Student: Let's start from the two sequences. The target is the HEPN domain-containing protein from Pseudomonas amygdali, possibly just one domain of it: MLGASLELRTHLHDKGYDAFGSPVSKASSRFHRFLSFITSSRKIPYPPLKIAQVCSALESLFSTSTSELTHRLSERVAHFLGGTAEVMEGRYQFMKKAYAIRSQVTHGSHIKKLDIDASPVISEGLLDLCREIVFLILRDSTKQAVVYGSNEFIEDYFRKALFR
The binder is an 82-residue minibinder, and it starts as: MEGRIKFLIMFAKILLADENVPDDDKASLKRNIKKLKKLLKKNQAAGGIASPKLIEKVERVMERVVDKGLFGYPVDENDDDD

A model of the two together, with the target as the first chain:
């Protein structure tokens, strides 16, 4: 049994898989897209548009469908970062606020003046949140597995997070 | 340990390809990739070899590069110890 397991691990490694059969994918399309959207957002001077770009970065990382509901993605960000229920609720509400601005931008709506005025702070907070996500992924093997996961793996991960 | 080393190598290569990362940081990343590849070989040959101090050092270097390259934050370069 152990000998056969070692041979399988060696074979999977030669084909670019880790010891558990997970692919070592070329530039992990989710993680690479996430980082690319963050890089691109630095070139955007207008904060409401920057917020929309950073929201797209988070969708690249955590969305599993083309019509992701805002509350689901906001829940995923909060659960991925974790913490006390109070901290997670705060992050969820912050994400909902950011998505409200993104919705105004993407639908061509007139952006409320209060939202324009709040956008510099909100965009900075979104980038800080993305920074926390990157650092968490960098240091945590479980979080690394999520960003390389298939849509099915990600759906399973976040479904189980409801019971934590 | 092997999966974590492979992830760090992959992430460092993404940072190397990023035009916003300064050349000095790219040189540091290249040296650390070399060290990680040696560690990966040791783990593939013997299994379970840990080098927590090297891993922690690489993670700190990459965090500074991420801050400077991806997020555009100022970074204190006097504390960058290879």
């Amino acid at each position: 049994m152990l000998g056969a397991s070692l041979e399988l691990r060696t074979h999977l490694h030669d084909k670019g898989y880790d010891a558990f059969g997970s692919p070592v994918s070329k530039a992990s399309s989710r993680f690479h897209r996430f980082l690319s959207f963050i890089t691109s957002s630095r070139k955007i001077p207008y904060p409401p548009l920057k917020i929309a770009q950073v929201c797209s970065a988070l969708e690249s990382l955590f969305s599993t469908s083309t019509s992701e509901l805002t509350h689901r993605l906001s829940e995923r960000v909060a659960h991925f970062l974790g913490g006390t229920a109070e901290v997670m609720e705060g992050r969820y509400q912050f994400m909902k606020k950011a998505y409200a601005i993104r919705s105004q931008v993407t639908h061509g709506s007139h952006i409320k003046k209060l939202d324009i005025d709040a956008s510099p702070v909100i965009s900075e907070g979104l980038l800080d949140l993305c920074r926390e996500i990157v650092f968490l992924i960098l240091r945590d093997s479980t979080k690394q597995a999520v960003v390389y996961g298939s849509n099915e793996f990600i759906e399973d991960y976040f479904r189980k997070a409801l019971f934590r | 340990m092997e999966g974590r080393i492979k992830f760090l190598i992959m992430f460092a290569k993404i940072l190397l390809a990023d035009e916003n990362v300064p050349d000095d940081d790219k040189a540091s990343l290249k040296r650390n990739i070399k060290k990680l590849k040696k560690l990966l070989k040791k783990n593939q040959a013997a299994g379970g070899i840990a080098s927590p101090k090297l891993i922690e050092k690489v993670e700190r270097v990459m965090e500074r590069v991420v801050d400077k390259g991806l997020f555009g934050y100022p970074v204190d370069e006097n504390d960058d110890d290879d």
Where does it sit?

Tutor: On a helical face of the target. Keep in mind that every structure and binding effect we discuss is a computed prediction, plausible perhaps, but not a measurement. The target offers a greasy strip, including Phe31, Leu35, Ile38, Val134 and Leu138, with charged residues around it: Arg42, Asp128, Arg131 and Arg139. Binder helix 1 lays Phe7, Phe11 and Ile14 on the strip. Helix 3 adds Phe71 and pairs its acids with target arginines: Glu59 and Glu63 with Arg139, Asp67 with Arg131. This design is our first incumbent.

Student: First edit: F71L. Phe71, in binder helix 3, packs against the target's Ile38, Leu127, Cys130, Arg131 and Val134. Does the F71L variant still hold onto the target as well as before?

Tutor: Yes, just as well, by prediction, so the incumbent stays. Leu71 keeps steady contact only with the target's Arg131, and binder Glu59 loses its salt bridge with Arg139. Leucine is still greasy, which may be why the loss of the ring is tolerated, though the thinner contacts don't really explain a tie.

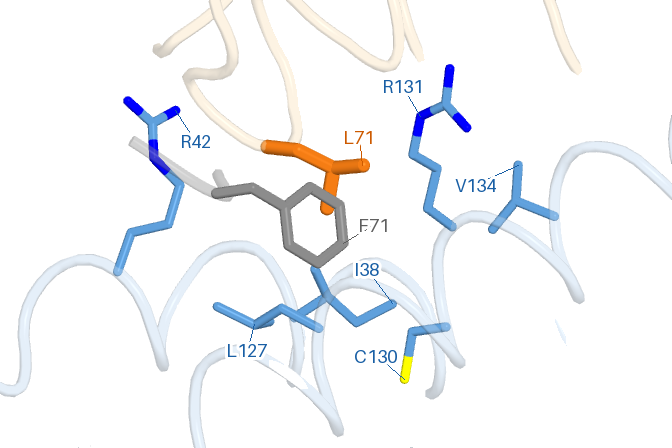
F71L up close, with the old side chain in gray, the new one in orange and the target's Ile38, Arg42, Leu127, Cys130, Arg131 and Val134 in blue. Each close-up shows one of several predicted models, with close polar atoms joined by dashes; only those that persist from model to model count as bonds in the text.

Student: Next, A46S. Ala46 is in binder helix 2 and has no steady contact with the target. What is the expected binding outcome relative to the incumbent?

Tutor: Likely comparable, so nothing is carried forward. Ser46 doesn't touch the target either, so a small polar group there probably has little to act on.

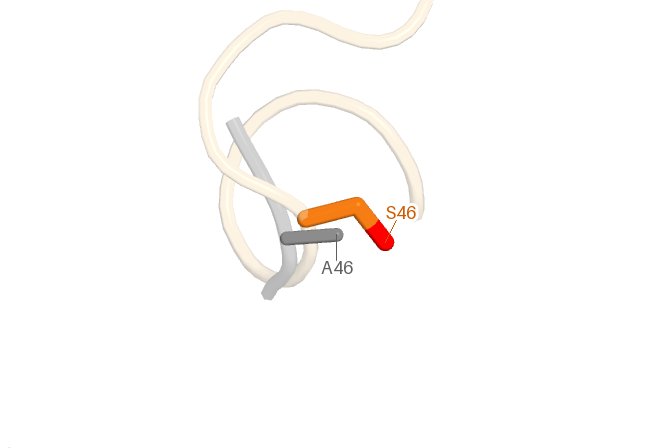
A46S, with the old binder laid onto the new pose; no target residue is close enough to be drawn.

Student: Now L70E. Leu70, near the end of binder helix 3, only grazes the target's Leu35, Ile38, Thr39 and Arg42. Is binding impaired?

Tutor: Yes, and severely, according to the prediction. The incumbent stays. The model can't settle on a trustworthy pose for this candidate, so there are no new contacts to read. A likely reason is that a negative charge is costly beside greasy Leu35 and Ile38.

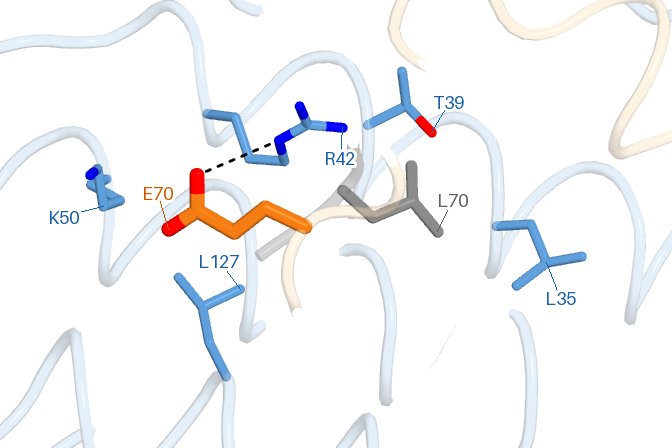
L70E, shown with the target's Leu35, Thr39, Arg42, Lys50 and Leu127.

Student: Then a double edit, A17N + Y73R. Ala17, in binder helix 1, has no steady target contact. Tyr73, in the loop after helix 3, hydrogen-bonds to the target's Asp128 and packs on Arg131. How does predicted affinity change?

Tutor: Predicted affinity rises, plainly. Both edits are carried forward in a new incumbent. Asn17 still touches nothing on the target. Arg73 forms a salt bridge with Asp128 and keeps packing on Arg131, despite the like charge there. Binder Asp18 also comes to rest on the target's Thr39. The new charge pair may help, but the edits came together, so neither can claim the gain.

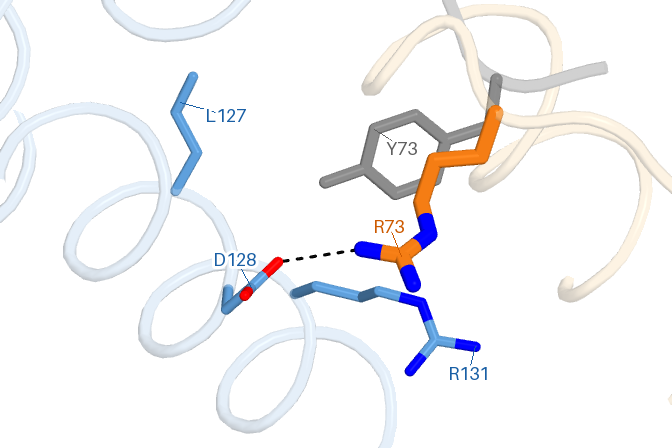
The Y73R part of A17N + Y73R, with the target's Leu127, Asp128 and Arg131.

Student: On that incumbent, say we engineer K57R into the binder. Lys57 is in helix 3, with no steady target contact. Gain, loss, or no real change?

Tutor: No real change is predicted, and the incumbent stands. Arg57 doesn't reach the target either, and it keeps the positive charge, so there is little reason for binding to move.

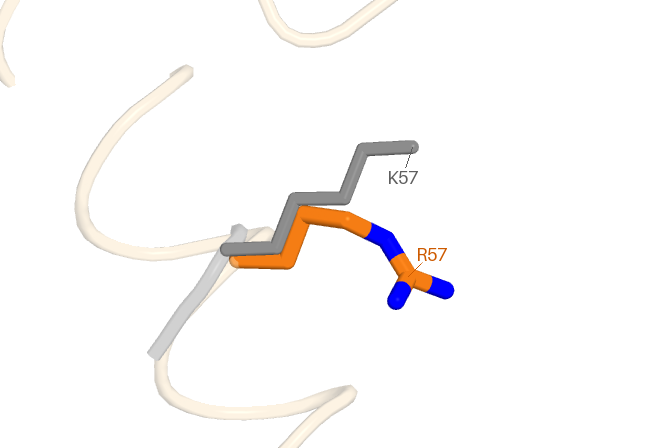
K57R, where no target residue is close enough to be drawn.

Student: Next, K13Q + F71V. Lys13, in binder helix 1, has no steady target contact. Phe71 now packs on the target's Ile38, Cys130, Arg131 and Val134. How is binding affected?

Tutor: Negatively, with a large predicted drop, so both edits are dropped. Gln13 still makes no contact. Val71 packs only on the target's Leu127 and Arg131, while binder Asp67 loses its packing on Phe135 and Arg73 its salt bridge with Asp128. Valine's smaller side chain probably fills the greasy patch poorly, but no candidate tests it without K13Q.

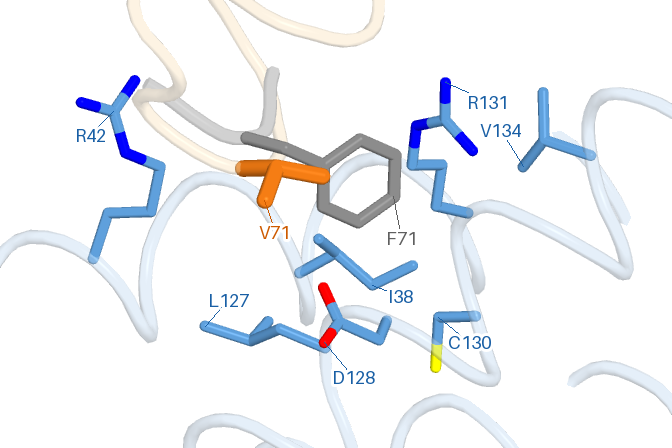
The F71V part of K13Q + F71V, with the target's Ile38, Arg42, Leu127, Asp128, Cys130, Arg131 and Val134.

Student: Let's bring leucine back with a partner: F71L + R73S. Phe71 has the contacts you just heard, and Arg73 pairs with the target's Asp128 and packs on Arg131. Does this variant hold on as well as the incumbent?

Tutor: No, it is predicted to hold on far less well, and the incumbent stays. The pose shifts. Leu71 still packs on the target's Cys130 and Arg131, but Ser73 merely brushes Arg42. Binder Asp18 and Asp67 lose their packing on Thr39 and Phe135, and Glu19 its salt bridge with Lys43. Serine is too short and uncharged to replace arginine's ion pair, which may contribute. F71L alone was level in the starting design, so the damage could come from R73S, the combination or the changed background.

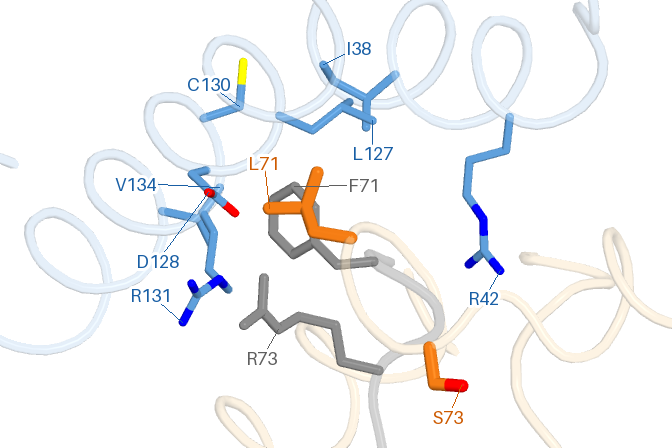
F71L + R73S, with the target's Ile38, Arg42, Leu127, Asp128, Cys130, Arg131 and Val134.

Student: Now L70A + G72A. Leu70 grazes the target's Leu35, Ile38, Thr39 and Arg42. Gly72, in the following loop, comes only lightly against Arg42. What is the expected outcome?

Tutor: Likely impaired relative to the incumbent, and by a lot, so neither edit is kept. The backbones of Ala70 and Ala72 both hydrogen-bond to the target's Arg42, yet binder Asp18 loses its contacts with Thr39 and Arg73 its packing on Arg131. Alanine gives up most of leucine's greasy bulk, a plausible cost, though G72A may share the blame.

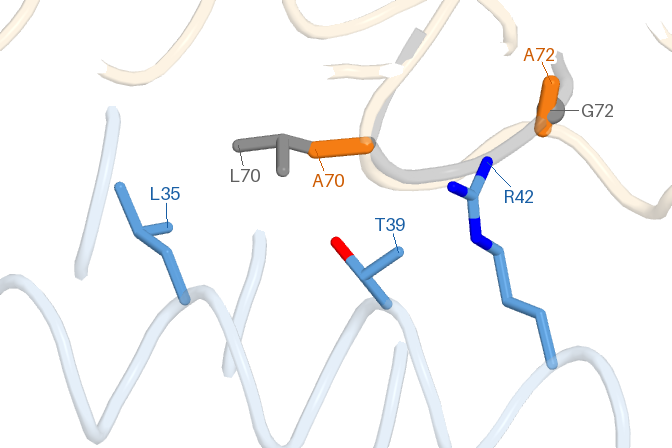
L70A + G72A, with the target's Leu35, Thr39 and Arg42.

Student: Over to helix 1 of the binder, with I14R. Ile14 packs on the target's His32 and Leu35. Is binding impaired?

Tutor: Not at all; the prediction is a plain improvement. I14R joins A17N and Y73R in the new incumbent. Arg14 still packs on His32 and Leu35, and its side chain adds hydrogen bonds to the His32 backbone and to Ser36. A long, polar side chain can plausibly do both jobs. The pose also shifts: binder Arg4 gains contacts with Arg139 and Leu8 packs on Leu138, while Glu63 loses its salt bridge with Arg139.

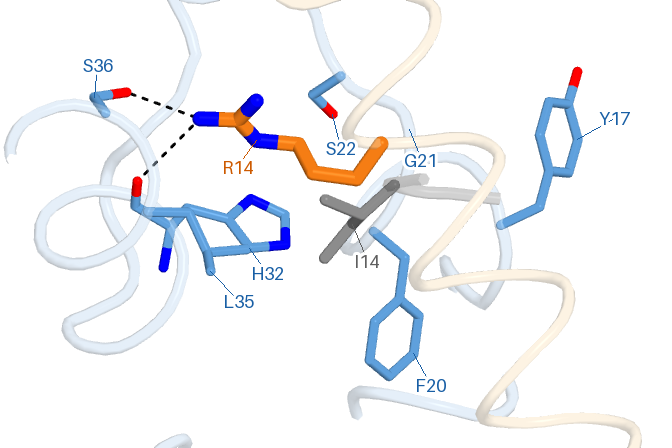
I14R, with the target's Tyr17, Phe20, Gly21, Ser22, His32, Leu35 and Ser36.

Student: So what about R4Q? Arg4, early in binder helix 1, packs on the target's Arg139 and its side chain hydrogen-bonds to that residue's backbone. What happens to predicted affinity?

Tutor: Predicted affinity holds steady, and the incumbent stays. Gln4 just skims the target's Leu138 and Arg139, and binder Arg14 loses its packing on Leu35. Arg4's contacts, though real in the model, seem to add little.

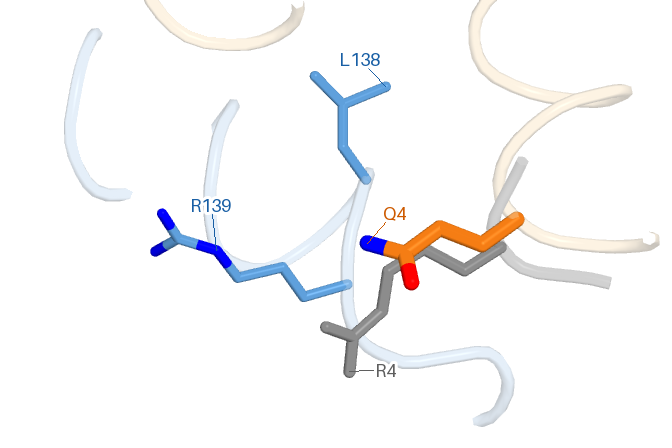
R4Q, with the target's Leu138 and Arg139.

Student: Say we engineer in E63D. Glu63, in binder helix 3, now packs on the target's Phe135. Gain, loss, or no real change?

Tutor: No real change, by prediction, so the edit isn't adopted. Asp63 still packs on Phe135, though binder Arg14 again loses Leu35. Aspartate is shorter but carries the same charge, which may be why the swap is tolerated.

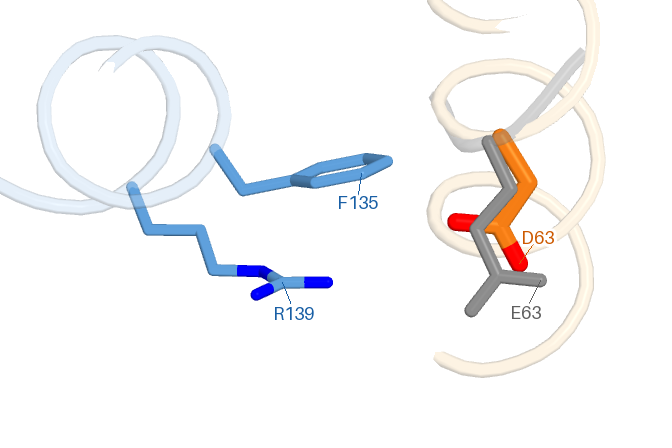
E63D, with the target's Phe135 and Arg139.

Student: Next, L70Y + R73T. In this incumbent Leu70 packs firmly on the target's Leu35, Ile38 and Val134, and its backbone hydrogen-bonds to Arg42. Arg73 forms salt bridges with Glu124 and Asp128. How is binding affected?

Tutor: Negatively, and heavily, in the prediction. The incumbent remains. Tyr70 has no steady target contact, Thr73 only brushes Thr39, and the pose shifts. Binder Phe7 gains Phe31 and Phe71 gains Leu35, but Arg14 loses its hydrogen bonds and its packing on His32. Tyrosine is bulkier and more polar than leucine, so it may not fit the same greasy spot. This candidate alone can't separate the two edits.

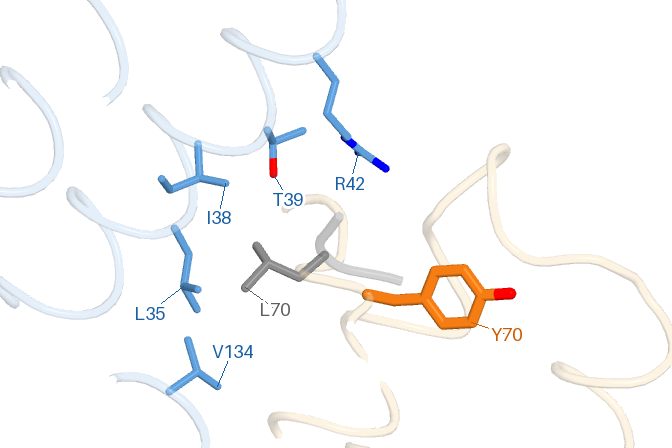
The L70Y part of L70Y + R73T, with the target's Leu35, Ile38, Thr39, Arg42 and Val134.

Student: Now L15Q. Leu15, in binder helix 1, makes only marginal contact with the target's Thr39. Does the variant hold on as well as before?

Tutor: Yes, just as well, as far as the model can tell, and the incumbent stays. Gln15 lies lightly against Leu35 and Thr39. The backbone hydrogen bond from binder Gly69 to Arg42 disappears, without a visible penalty. With so little contact to begin with, a polar side chain probably costs little.

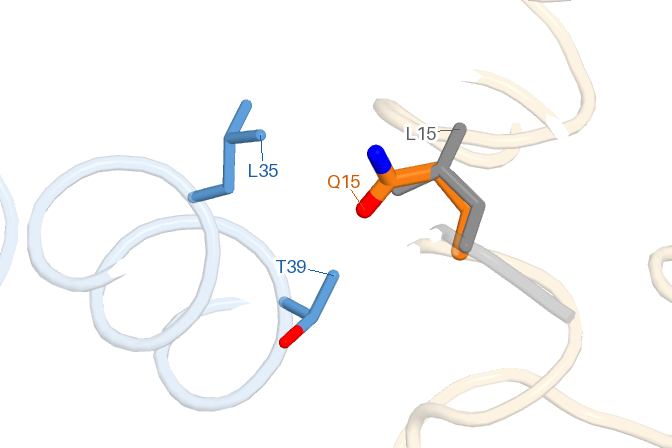
L15Q, with the target's Leu35 and Thr39.

Student: And R73T by itself? Arg73 bridges to the target's Glu124 and Asp128, close to the like-charged Arg131. What is the expected outcome?

Tutor: Likely comparable to the incumbent, which stays. Thr73 makes no steady contact, so both salt bridges vanish at no predicted cost. Perhaps Arg131's like charge offsets their benefit. It also makes Tyr70, or its pairing with Thr73, the likelier culprit in L70Y + R73T.

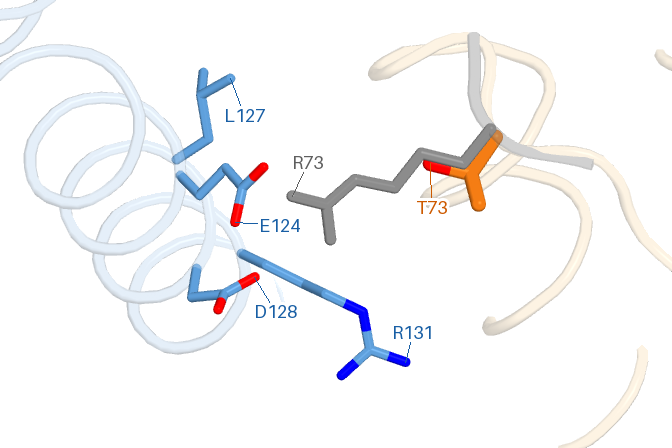
R73T, with the target's Glu124, Leu127, Asp128 and Arg131.

Student: What about L8P? Leu8, in binder helix 1, packs on the target's Leu138. Is binding impaired?

Tutor: No, it's predicted to be preserved, and the edit isn't carried forward. Pro8 scarcely meets Leu138, Arg4 loses its hydrogen bond to the Arg139 backbone, and Arg14 its packing on Leu35. Proline often disturbs helices, so this tie deserves caution; the contacts don't explain it.

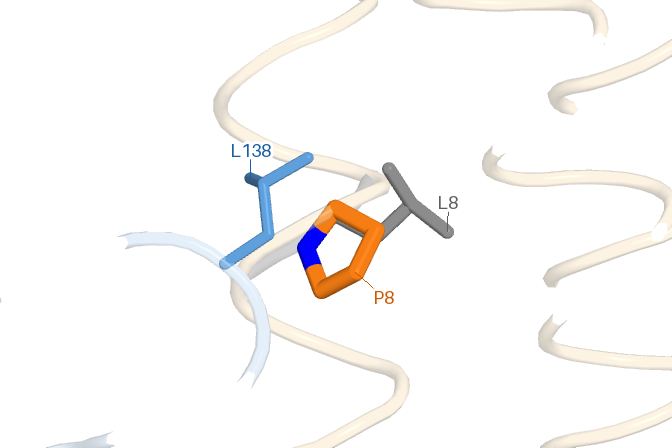
L8P, with the target's Leu138.

Student: Which candidate is the overall best, then?

Tutor: The incumbent carrying A17N, Y73R and I14R, predicted to bind far better than the starting design. Its sequence is: MEGRIKFLIMFAKRLLNDENVPDDDKASLKRNIKKLKKLLKKNQAAGGIASPKLIEKVERVMERVVDKGLFGRPVDENDDDD

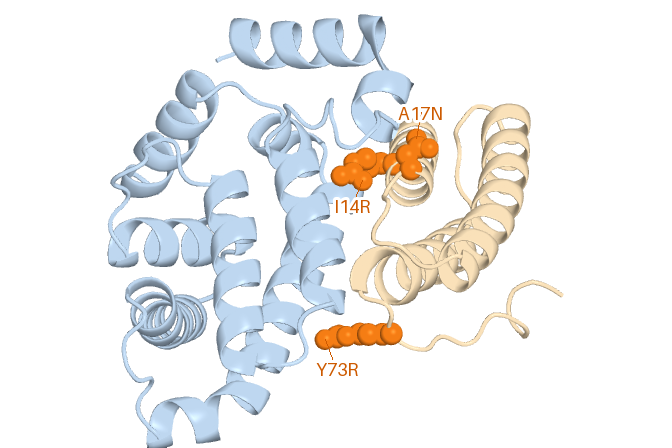
The whole final complex, target in pale blue and binder in pale orange, with the side chains that differ from the start as orange spheres.

Student: So what does this target want from a binder?

Tutor: The predictions favor a greasy core with well-placed polar contacts around it. At position 70, keep leucine: glutamate alone fares far worse, and so do the pairs containing alanine or tyrosine. At 71, phenylalanine is the safest choice. Leucine matches it in the starting design, but the later pairs containing leucine or valine lose badly, with blame unresolved. At 14, favor a long side chain like arginine, which can pack on His32 and Leu35 while hydrogen-bonding nearby.

Position 73 is less clear. Arginine arrived with a gain shared with A17N, yet threonine later does as well, so its salt bridges look optional. The single edits tried at 4, 8, 15 and 63 are tolerated, and those at 46 and 57 lie away from the target. Phe11 on the greasy strip and Asp67 beside Arg131 look sensible to keep, but no edit tests them. Above all, avoid putting a negative charge at 70, and don't assume that every modelled contact earns its keep.